Mutating a nanobody against the phosphatase Wzb

The target was Wzb, the low molecular weight protein-tyrosine-phosphatase of Escherichia coli O157:H7.

Target sequence: MFNNILVVCVGNICRSPTAERLLQRYHPELKVESAGLGALVGKGADPTAISVAAEHQLSLEGHCARQISRRLCRNYDLILTMEKRHIERLCEMAPEMRGKVMLFGHWDNECEIPDPYRKSRETFAAVYTLLERSARQWAQALNAEQV

Starting nanobody, numbered sequentially along the chain: QVQLVESGGGLVQPGGSLRLSCVASGFTFDSGPLDIMGWFRQAPGKEREGLSRIKLVAPSGTSYSDSVKGRFTISRDNAKNTVYLQMNSLKPEDTAVYYCARITLTPGGRWEIDYWGQGTQVTVSS

Folding the sequences together gives this model.
């Protein structure tokens, strides 16, 4: 029932590419993609995000940042954002999407996932841990079809 | 308080059709991205079985059990807070009490039914 997932951050280079690939890893049958509210369109993932993900054998290769739009959002069953203010920005653009937008950290006490952009490697590693935990929780939740 | 109220049951001959309605109150269909409505039935002496499910938010998504696929159609009208089950080509073995239910994702990562309707009787008999 929920097969097409969009993960959203601002730039689409640090948080959402990592979250996309983690969720895809833990749930191979989903179609997981990402986009940004203010994307650095055409750029690959942030070099520090790539390096941190590589330590966990996760490739961010082939990522190409893209801008979210109202039309894009219509193609997805669920939209996952990093911060509560991202939900607000998305709903200002496309109010009809409110019914399918949740935090990526929903299952982790509604944890917001901070932006590591231009911060230390340690910050990127901490963000990776948050993303991985939430991705596992989403993969488990979306795999439960036994009702 | 959430309530689900089924209607549209009754007596019908084999090969006939019925349309069931389930009116929801205490929540709106567009308030929860993971909420699903389902139709279930329970024949006398049998366990309750799932028939069909529908997502409450676009894009639309439905599923059907093998026993009803091709004969039954689930639909919704969010403006009326209502889910429907169109039942065609009815057979005597479709005789049961029909329930609607809300299906939600629990904090533990499990899909569970959190509310049931009271049920409506469908009898298929010549």
């Amino acid at each position: 029932m929920f097969n097409n997932i969009l993960v959203v951050c601002v730039g689409n280079i640090c948080r959402s590419p990592t979250a996309e690939r983690l969720l895809q890893r833990y749930h191979p049958e989903l179609k997981v993609e990402s986009a940004g509210l203010g994307a650095l369109v055409g750029k690959g993932a942030d070099p520090t995000a790539i390096s941190v993900a590589a330590e966990h054998q996760l490739s961010l290769e082939g990522h190409c940042a893209r801008q979210i739009s109202r039309r894009l959002c219509r193609n997805y069953d669920l939209i996952l954002t990093m911060e509560k203010r991202h939900i607000e920005r998305l709903c200002e653009m496309a109010p009809e999407m409110r019914g399918k937008v949740m935090l990526f950290g929903h299952w982790d006490n509604e944890c917001e996932i901070p932006d590591p952009y231009r911060k230390s490697r340690e910050t990127f590693a901490a963000v990776y841990t948050l993303l991985e935990r939430s991705a596992r929780q989403w993969a488990q939740a979306l795999n439960a079809e036994q009702v | 308080q959430v309530q689900l109220v089924e209607s549209g049951g009754g007596l019908v001959q084999p090969g006939g059709s019925l349309r069931l309605s389930c009116v929801a109150s205490g929540f709106t269909f567009d308030s929860g991205p993971l909420d699903i409505m389902g139709w279930f039935r329970q024949a006398p002496g049998k366990e309750r079985e799932g028939l069909s499910r529908i997502k409450l938010v676009a894009p639309s998504g439905t599923s059907y059990s093998d026993s009803v696929k091709g004969r039954f159609t689930i639909s919704r009208d969010n403006a009326k807070n209502t889910v429907y089950l169109q039942m065609n080509s009815l057979k005597p073995e479709d005789t049961a009490v029909y329930y609607c239910a809300r299906i939600t994702l629990t904090p533990g990562g499990r899909w569970e039914i959190d509310y049931w309707g009271q049920g409506t009787q469908v009898t298929v008999s010549s």

All structures and outcomes described here were predicted by a model, and none was measured.

The first candidate combined Lys55Leu in CDR2 with Thr106Arg in CDR3, and predicted binding moved neither up nor down from the starting design, which remained the reference. Lys55 had formed a salt bridge with target Asp77, a hydrogen bond to the Met1 backbone and a contact with Phe2, while Thr106 had grazed target Trp107. The mutant could not be placed reliably, leaving this tolerance unexplained.

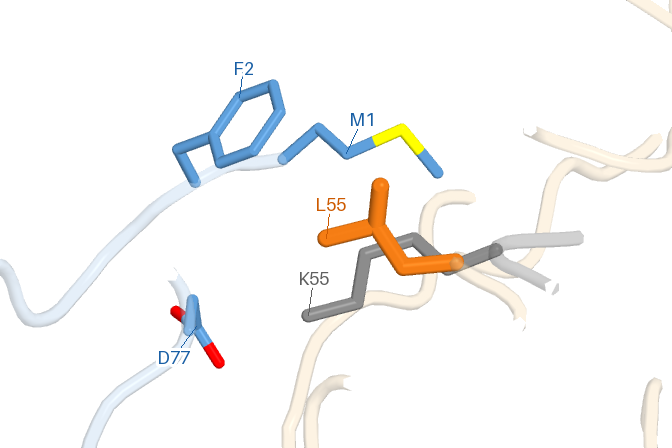
Lys55Leu beside target Met1, Phe2 and Asp77, with the old side chain gray, the new one orange and target residues blue. Only one of the repeated predictions is pictured each time, with dashes for its possible hydrogen bonds; the text goes by what most predictions agree on, which may be fewer bonds.

For Arg110Phe in CDR3, the computed outcome was flat, and the mutation was dropped. The arginine had no stable partner, and the phenylalanine only brushed target Gln140, probably burying too little of its ring to matter.

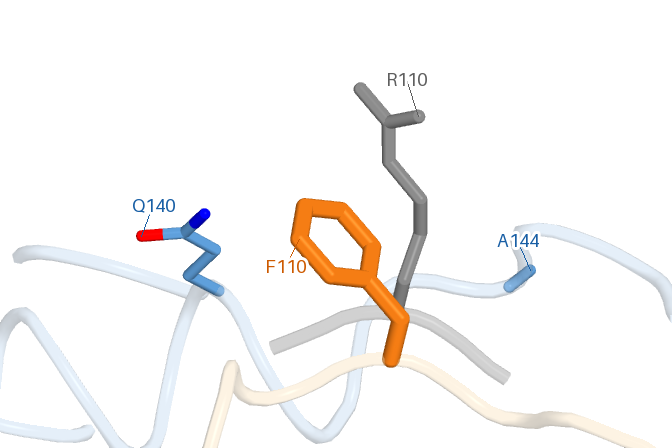
Arg110Phe near target Gln140 and Ala144.

Carrying Pro59Ile in CDR2, the nanobody was predicted to bind worse than the reference. Pro59 had rested against target Tyr76 and Asp77. The new pose was uncertain, but proline restricts the backbone and may have held the loop in a suitable shape.

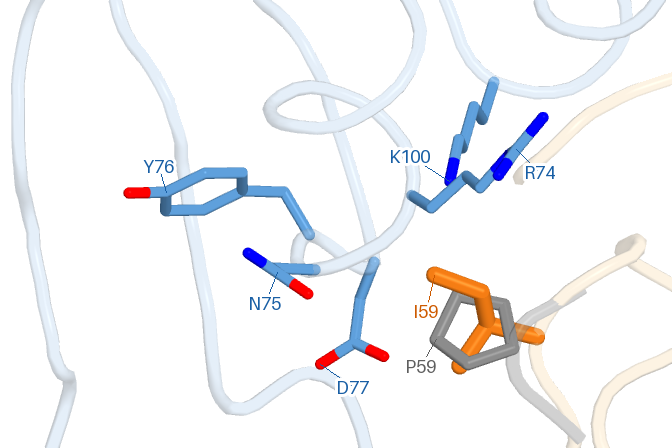
Pro59Ile beside target Tyr76, Asp77 and Lys100.

After Lys55His and Ala58Ser in CDR2, modelled binding moved downward. Ala58 had lightly touched target Tyr76 and Lys100. Histidine, shorter than lysine and mostly neutral, would poorly replace the salt bridge to target Asp77, but no dependable pose emerged and the two effects could not be separated.

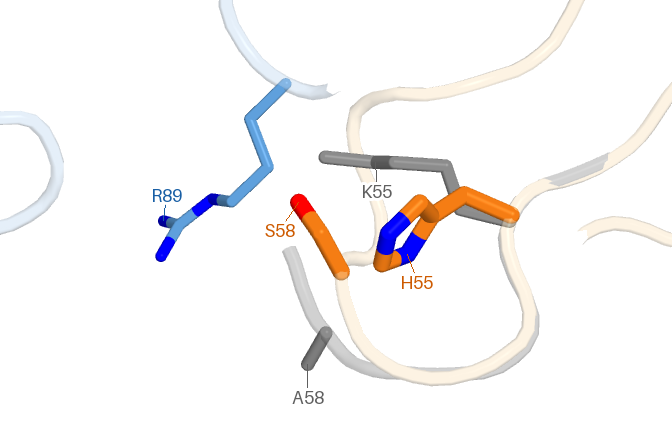
Lys55His and Ala58Ser with target Arg89, the old binder superimposed on the new pose.

Lys55Ser, together with Ile103Arg and Gly109Lys in CDR3, gave a flat computed outcome and was not kept. Ile103 had lain against target Val147, and Gly109 had skimmed target Gln140, Ala141 and Ala144. As in the first candidate, added positive charge in CDR3 may have offset the loss of Lys55, though the pose was too uncertain to show how.

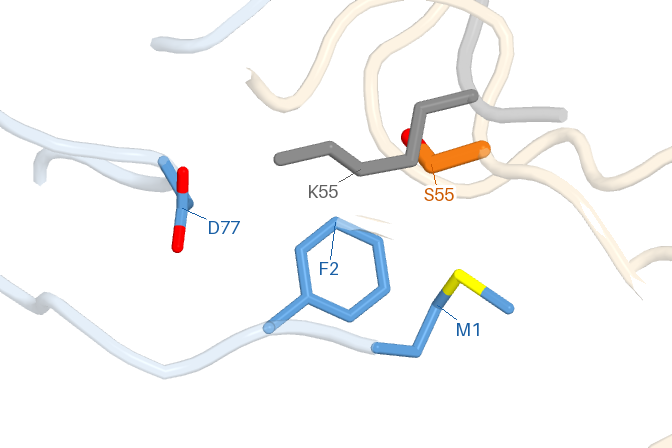
Lys55Ser beside target Met1, Phe2 and Asp77.

With Lys55Phe alone, the nanobody was expected to bind worse than the reference. Its placement was unresolved, but an uncharged ring cannot form a salt bridge with target Asp77, and hydrophobic bulk was apparently no substitute.

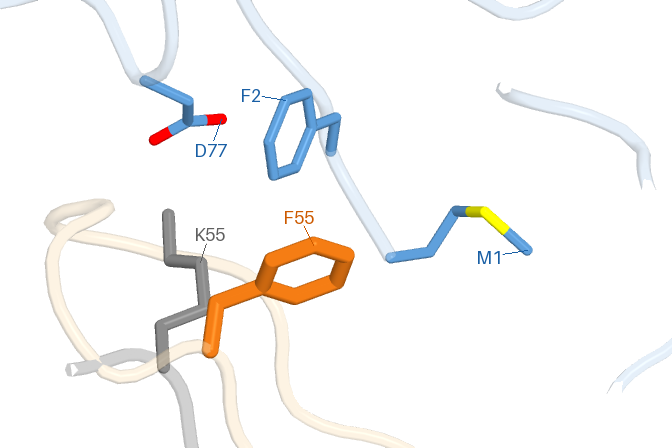
Lys55Phe beside target Met1, Phe2 and Asp77.

Pro59Phe moved predicted binding downward and yielded no trustworthy pose. As with isoleucine, the result suggested that the spot beside target Tyr76 and Asp77 suited a compact, rigid proline better than a larger hydrophobic residue.

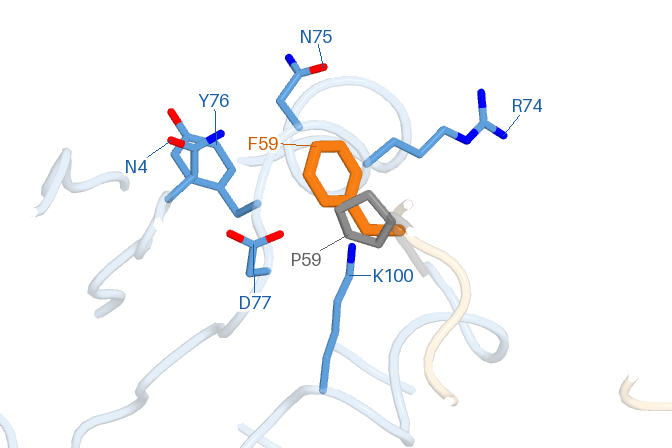
Pro59Phe beside target Tyr76, Asp77 and Lys100.

For Gly109Leu in CDR3, the computed outcome was strongly positive for binding, and this candidate became the reference. Where glycine had hardly reached the target, leucine packed against Trp107 and the helix residues Gln137, Gln140 and Ala141. Its branched side chain probably buried nonpolar surface that had been left uncovered. Elsewhere, binder Leu34 gained contact with target Trp107 and binder Arg53 with target Gln146, while binder Lys55 lost its hydrogen bond to target Met1.

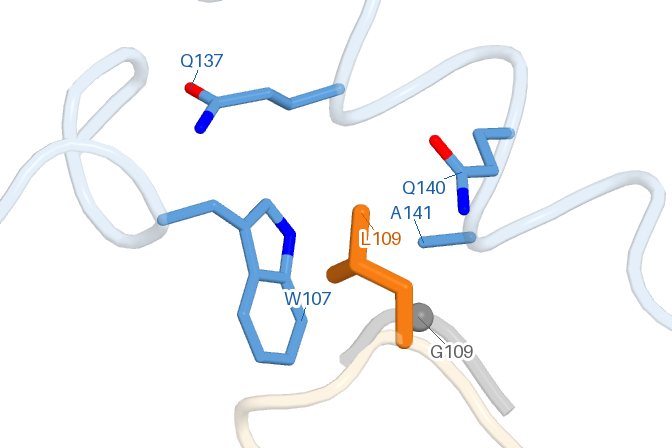
Gly109Leu beside target Trp107, Gln137, Gln140 and Ala141.

Carrying Gly32Asp and Pro33Ala in CDR1, the nanobody was predicted to bind better, and both mutations entered the reference. Pro33 had contacted target Lys100 and Met102. Ala33 kept the Lys100 contact and formed a hydrogen bond between its backbone and that of target Gly99, plausibly because alanine has the amide hydrogen that proline lacks. Binder Val57 and Ser63 also gained contacts with target Lys100 and Met1, respectively, while binder Leu34 left target Phe2. Asp32, like the glycine, only grazed the target, but its contribution could not be excluded.

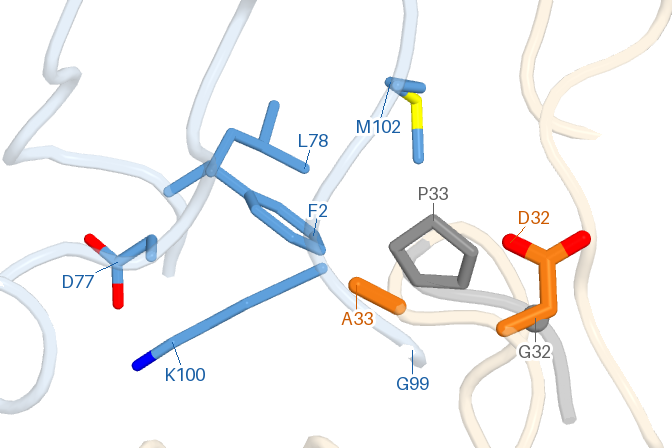
Pro33Ala and Gly32Asp near target Gly99, Lys100 and Met102.

After Asp30Tyr, Pro59Arg and Trp111Met, one in each CDR, modelled binding fell far below the reference, with no reliable pose. Asp30 had merely brushed target Gly99, whereas Trp111 had packed against target Phe2 and Ala144. Losing that broad ring along with Pro59 was a plausible cause, although no single mutation could be blamed.

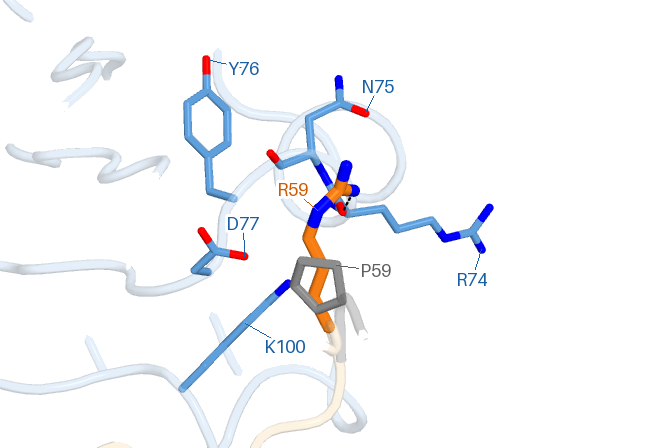
Pro59Arg beside target Tyr76, Asp77 and Lys100.

For Lys55His alone, the computed outcome was strongly negative for binding. In the reference, lysine lay along target Met1 and Phe2 and paired with Asp77. The mutant's contacts could not be established, but histidine probably lacked the reach and charge to do both jobs.

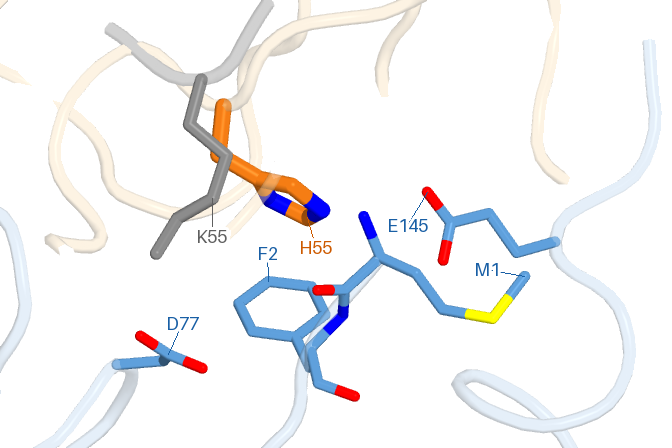
Lys55His near target Met1, Phe2, Asp77 and Glu145.

With Ser31Thr, Asp35Ile and Ile36Leu in CDR1, the nanobody was expected to bind better, and it became the reference. Binder residue 31 still skimmed target Gly99, residue 35 still had no lasting partner, and residue 36 still met target Met1 and Phe2. Binder Leu34 lost its contact with target Leu78. These contacts did not explain the gain, which belonged to the three mutations as a set.

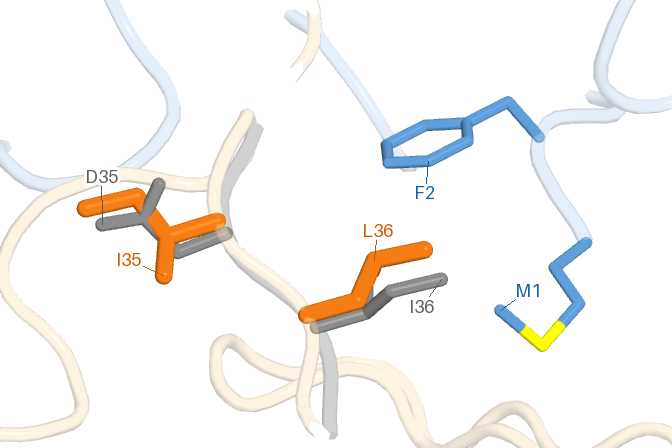
Ile36Leu and Asp35Ile with target Met1 and Phe2.

Gly108Tyr in CDR3 moved predicted binding neither up nor down and was set aside. Despite its size, tyrosine touched target Gln140 as faintly as glycine had. Contacts gained between binder Leu34 and target Leu78, and between binder Ile103 and target Val147, brought no evident benefit.

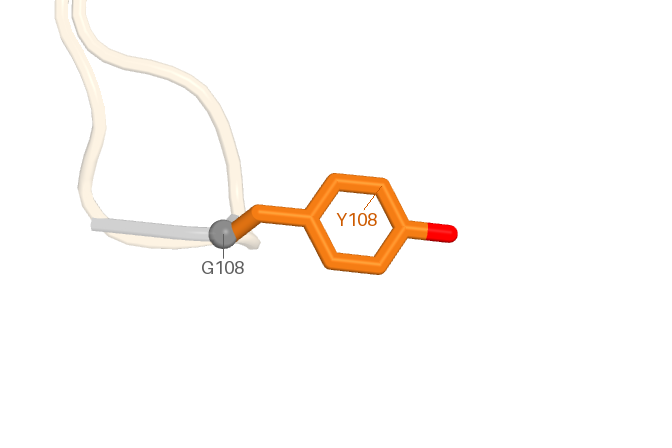
Gly108Tyr, with no target residue close enough to draw.

Ala58Gln with Gly108Asn gave a flat computed outcome, so the reference stood. Binder residue 58 hydrogen-bonded to target Lys100 through its backbone before and after, which probably made its side chain unimportant. Asn108 still only grazed target Gln140, and a new hydrogen bond from binder Ser63 to target Gln146 gave no net advantage.

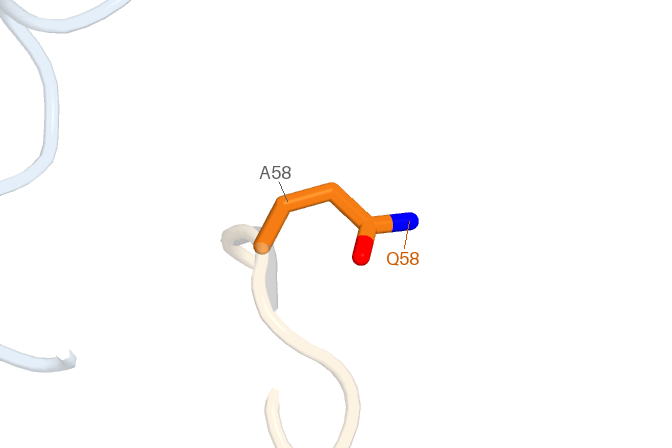
Ala58Gln, with no target residue close enough to draw.

Carrying Thr28Ala and Thr31Ser in CDR1 and Ser60Glu in CDR2, the nanobody was predicted to bind like the reference, which was retained. Binder positions 28 and 60 made no persistent contact in either form, and position 31 stayed at the fringe of target Gly99, so there was apparently little to gain or lose.

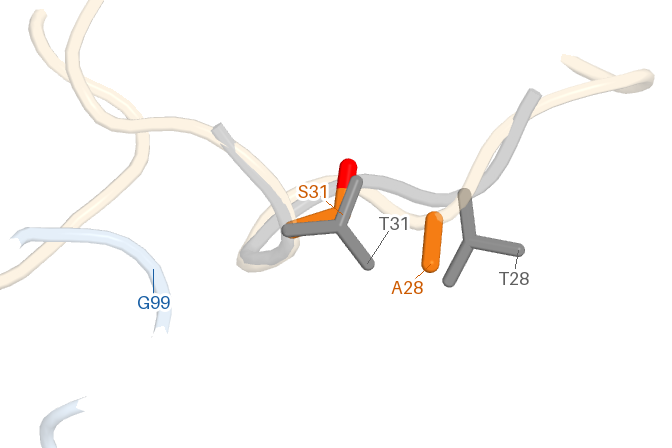
Thr31Ser and Thr28Ala with target Gly99.

After Leu34Trp in CDR1 and Arg53Trp and Val57Trp in CDR2, modelled binding moved sharply downward. Leu34 had packed against target Met102 and Trp107, Arg53 against target Met1, and Val57 against target Lys100. Three bulky rings may have overcrowded these occupied sites, though there was no dependable pose to confirm it.

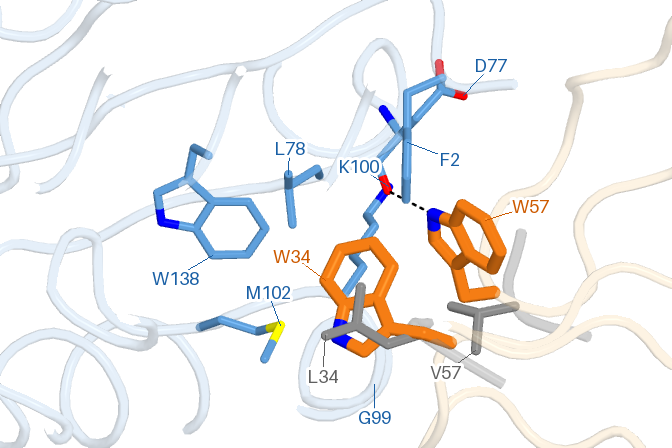
Leu34Trp and Val57Trp near target Phe2, Leu78, Lys100, Met102 and Trp138.

For Thr31Ser and Ala33Pro in CDR1 with Pro107Lys in CDR3, the computed outcome was strongly negative for binding. Pro33 contacted target Leu78, Gly99, Lys100 and Met102 but lacked alanine's backbone hydrogen bond to Gly99. Binder Lys107 lost the proline's light touch on target Trp107, while Ser31, tolerated earlier, still brushed target Gly99. The missing hydrogen bond, a less rigid CDR3, or both may have outweighed the wider packing.

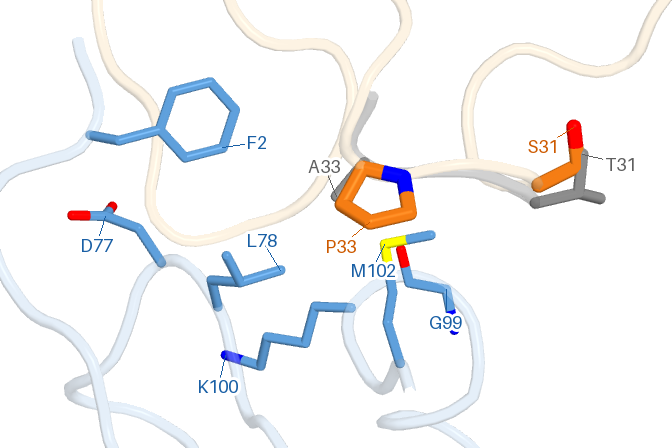
Ala33Pro and Thr31Ser near target Leu78, Gly99, Lys100 and Met102.

The best design therefore carried Ser31Thr, Gly32Asp, Pro33Ala, Asp35Ile, Ile36Leu and Gly109Leu. It was predicted to bind far better than the starting nanobody, with a confidently modelled interface.

Final sequence: QVQLVESGGGLVQPGGSLRLSCVASGFTFDTDALILMGWFRQAPGKEREGLSRIKLVAPSGTSYSDSVKGRFTISRDNAKNTVYLQMNSLKPEDTAVYYCARITLTPGLRWEIDYWGQGTQVTVSS

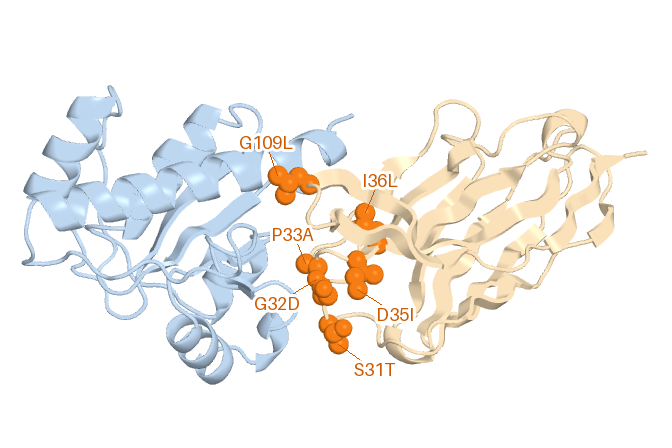
The final complex, with the target pale blue, the binder pale orange and side chains that differ from the start as orange spheres.

Against Wzb, the predictions most clearly favored leucine at binder position 109, covering target Trp107 and the adjacent helix. Binder Leu105 shared that patch, and binder Trp111 spanned target Phe2 and Ala144. In CDR1, they favored a set that included alanine at 33, with its backbone free to bond to target Gly99, and leucines at 34 and 36 against nonpolar target side chains. In CDR2, they favored a long, positive lysine at 55 for target Asp77 and a compact proline at 59 beside target Tyr76.

The predictions argued against histidine or phenylalanine at binder position 55 and larger residues at 59. With less certainty about individual causes, they also disfavored tryptophans at 34, 53 and 57 together, and the combinations that removed Trp111 or restored Pro33. Substitutions at binder positions 28, 60, 108 and 110, which scarcely reached the target, offered no predicted gain.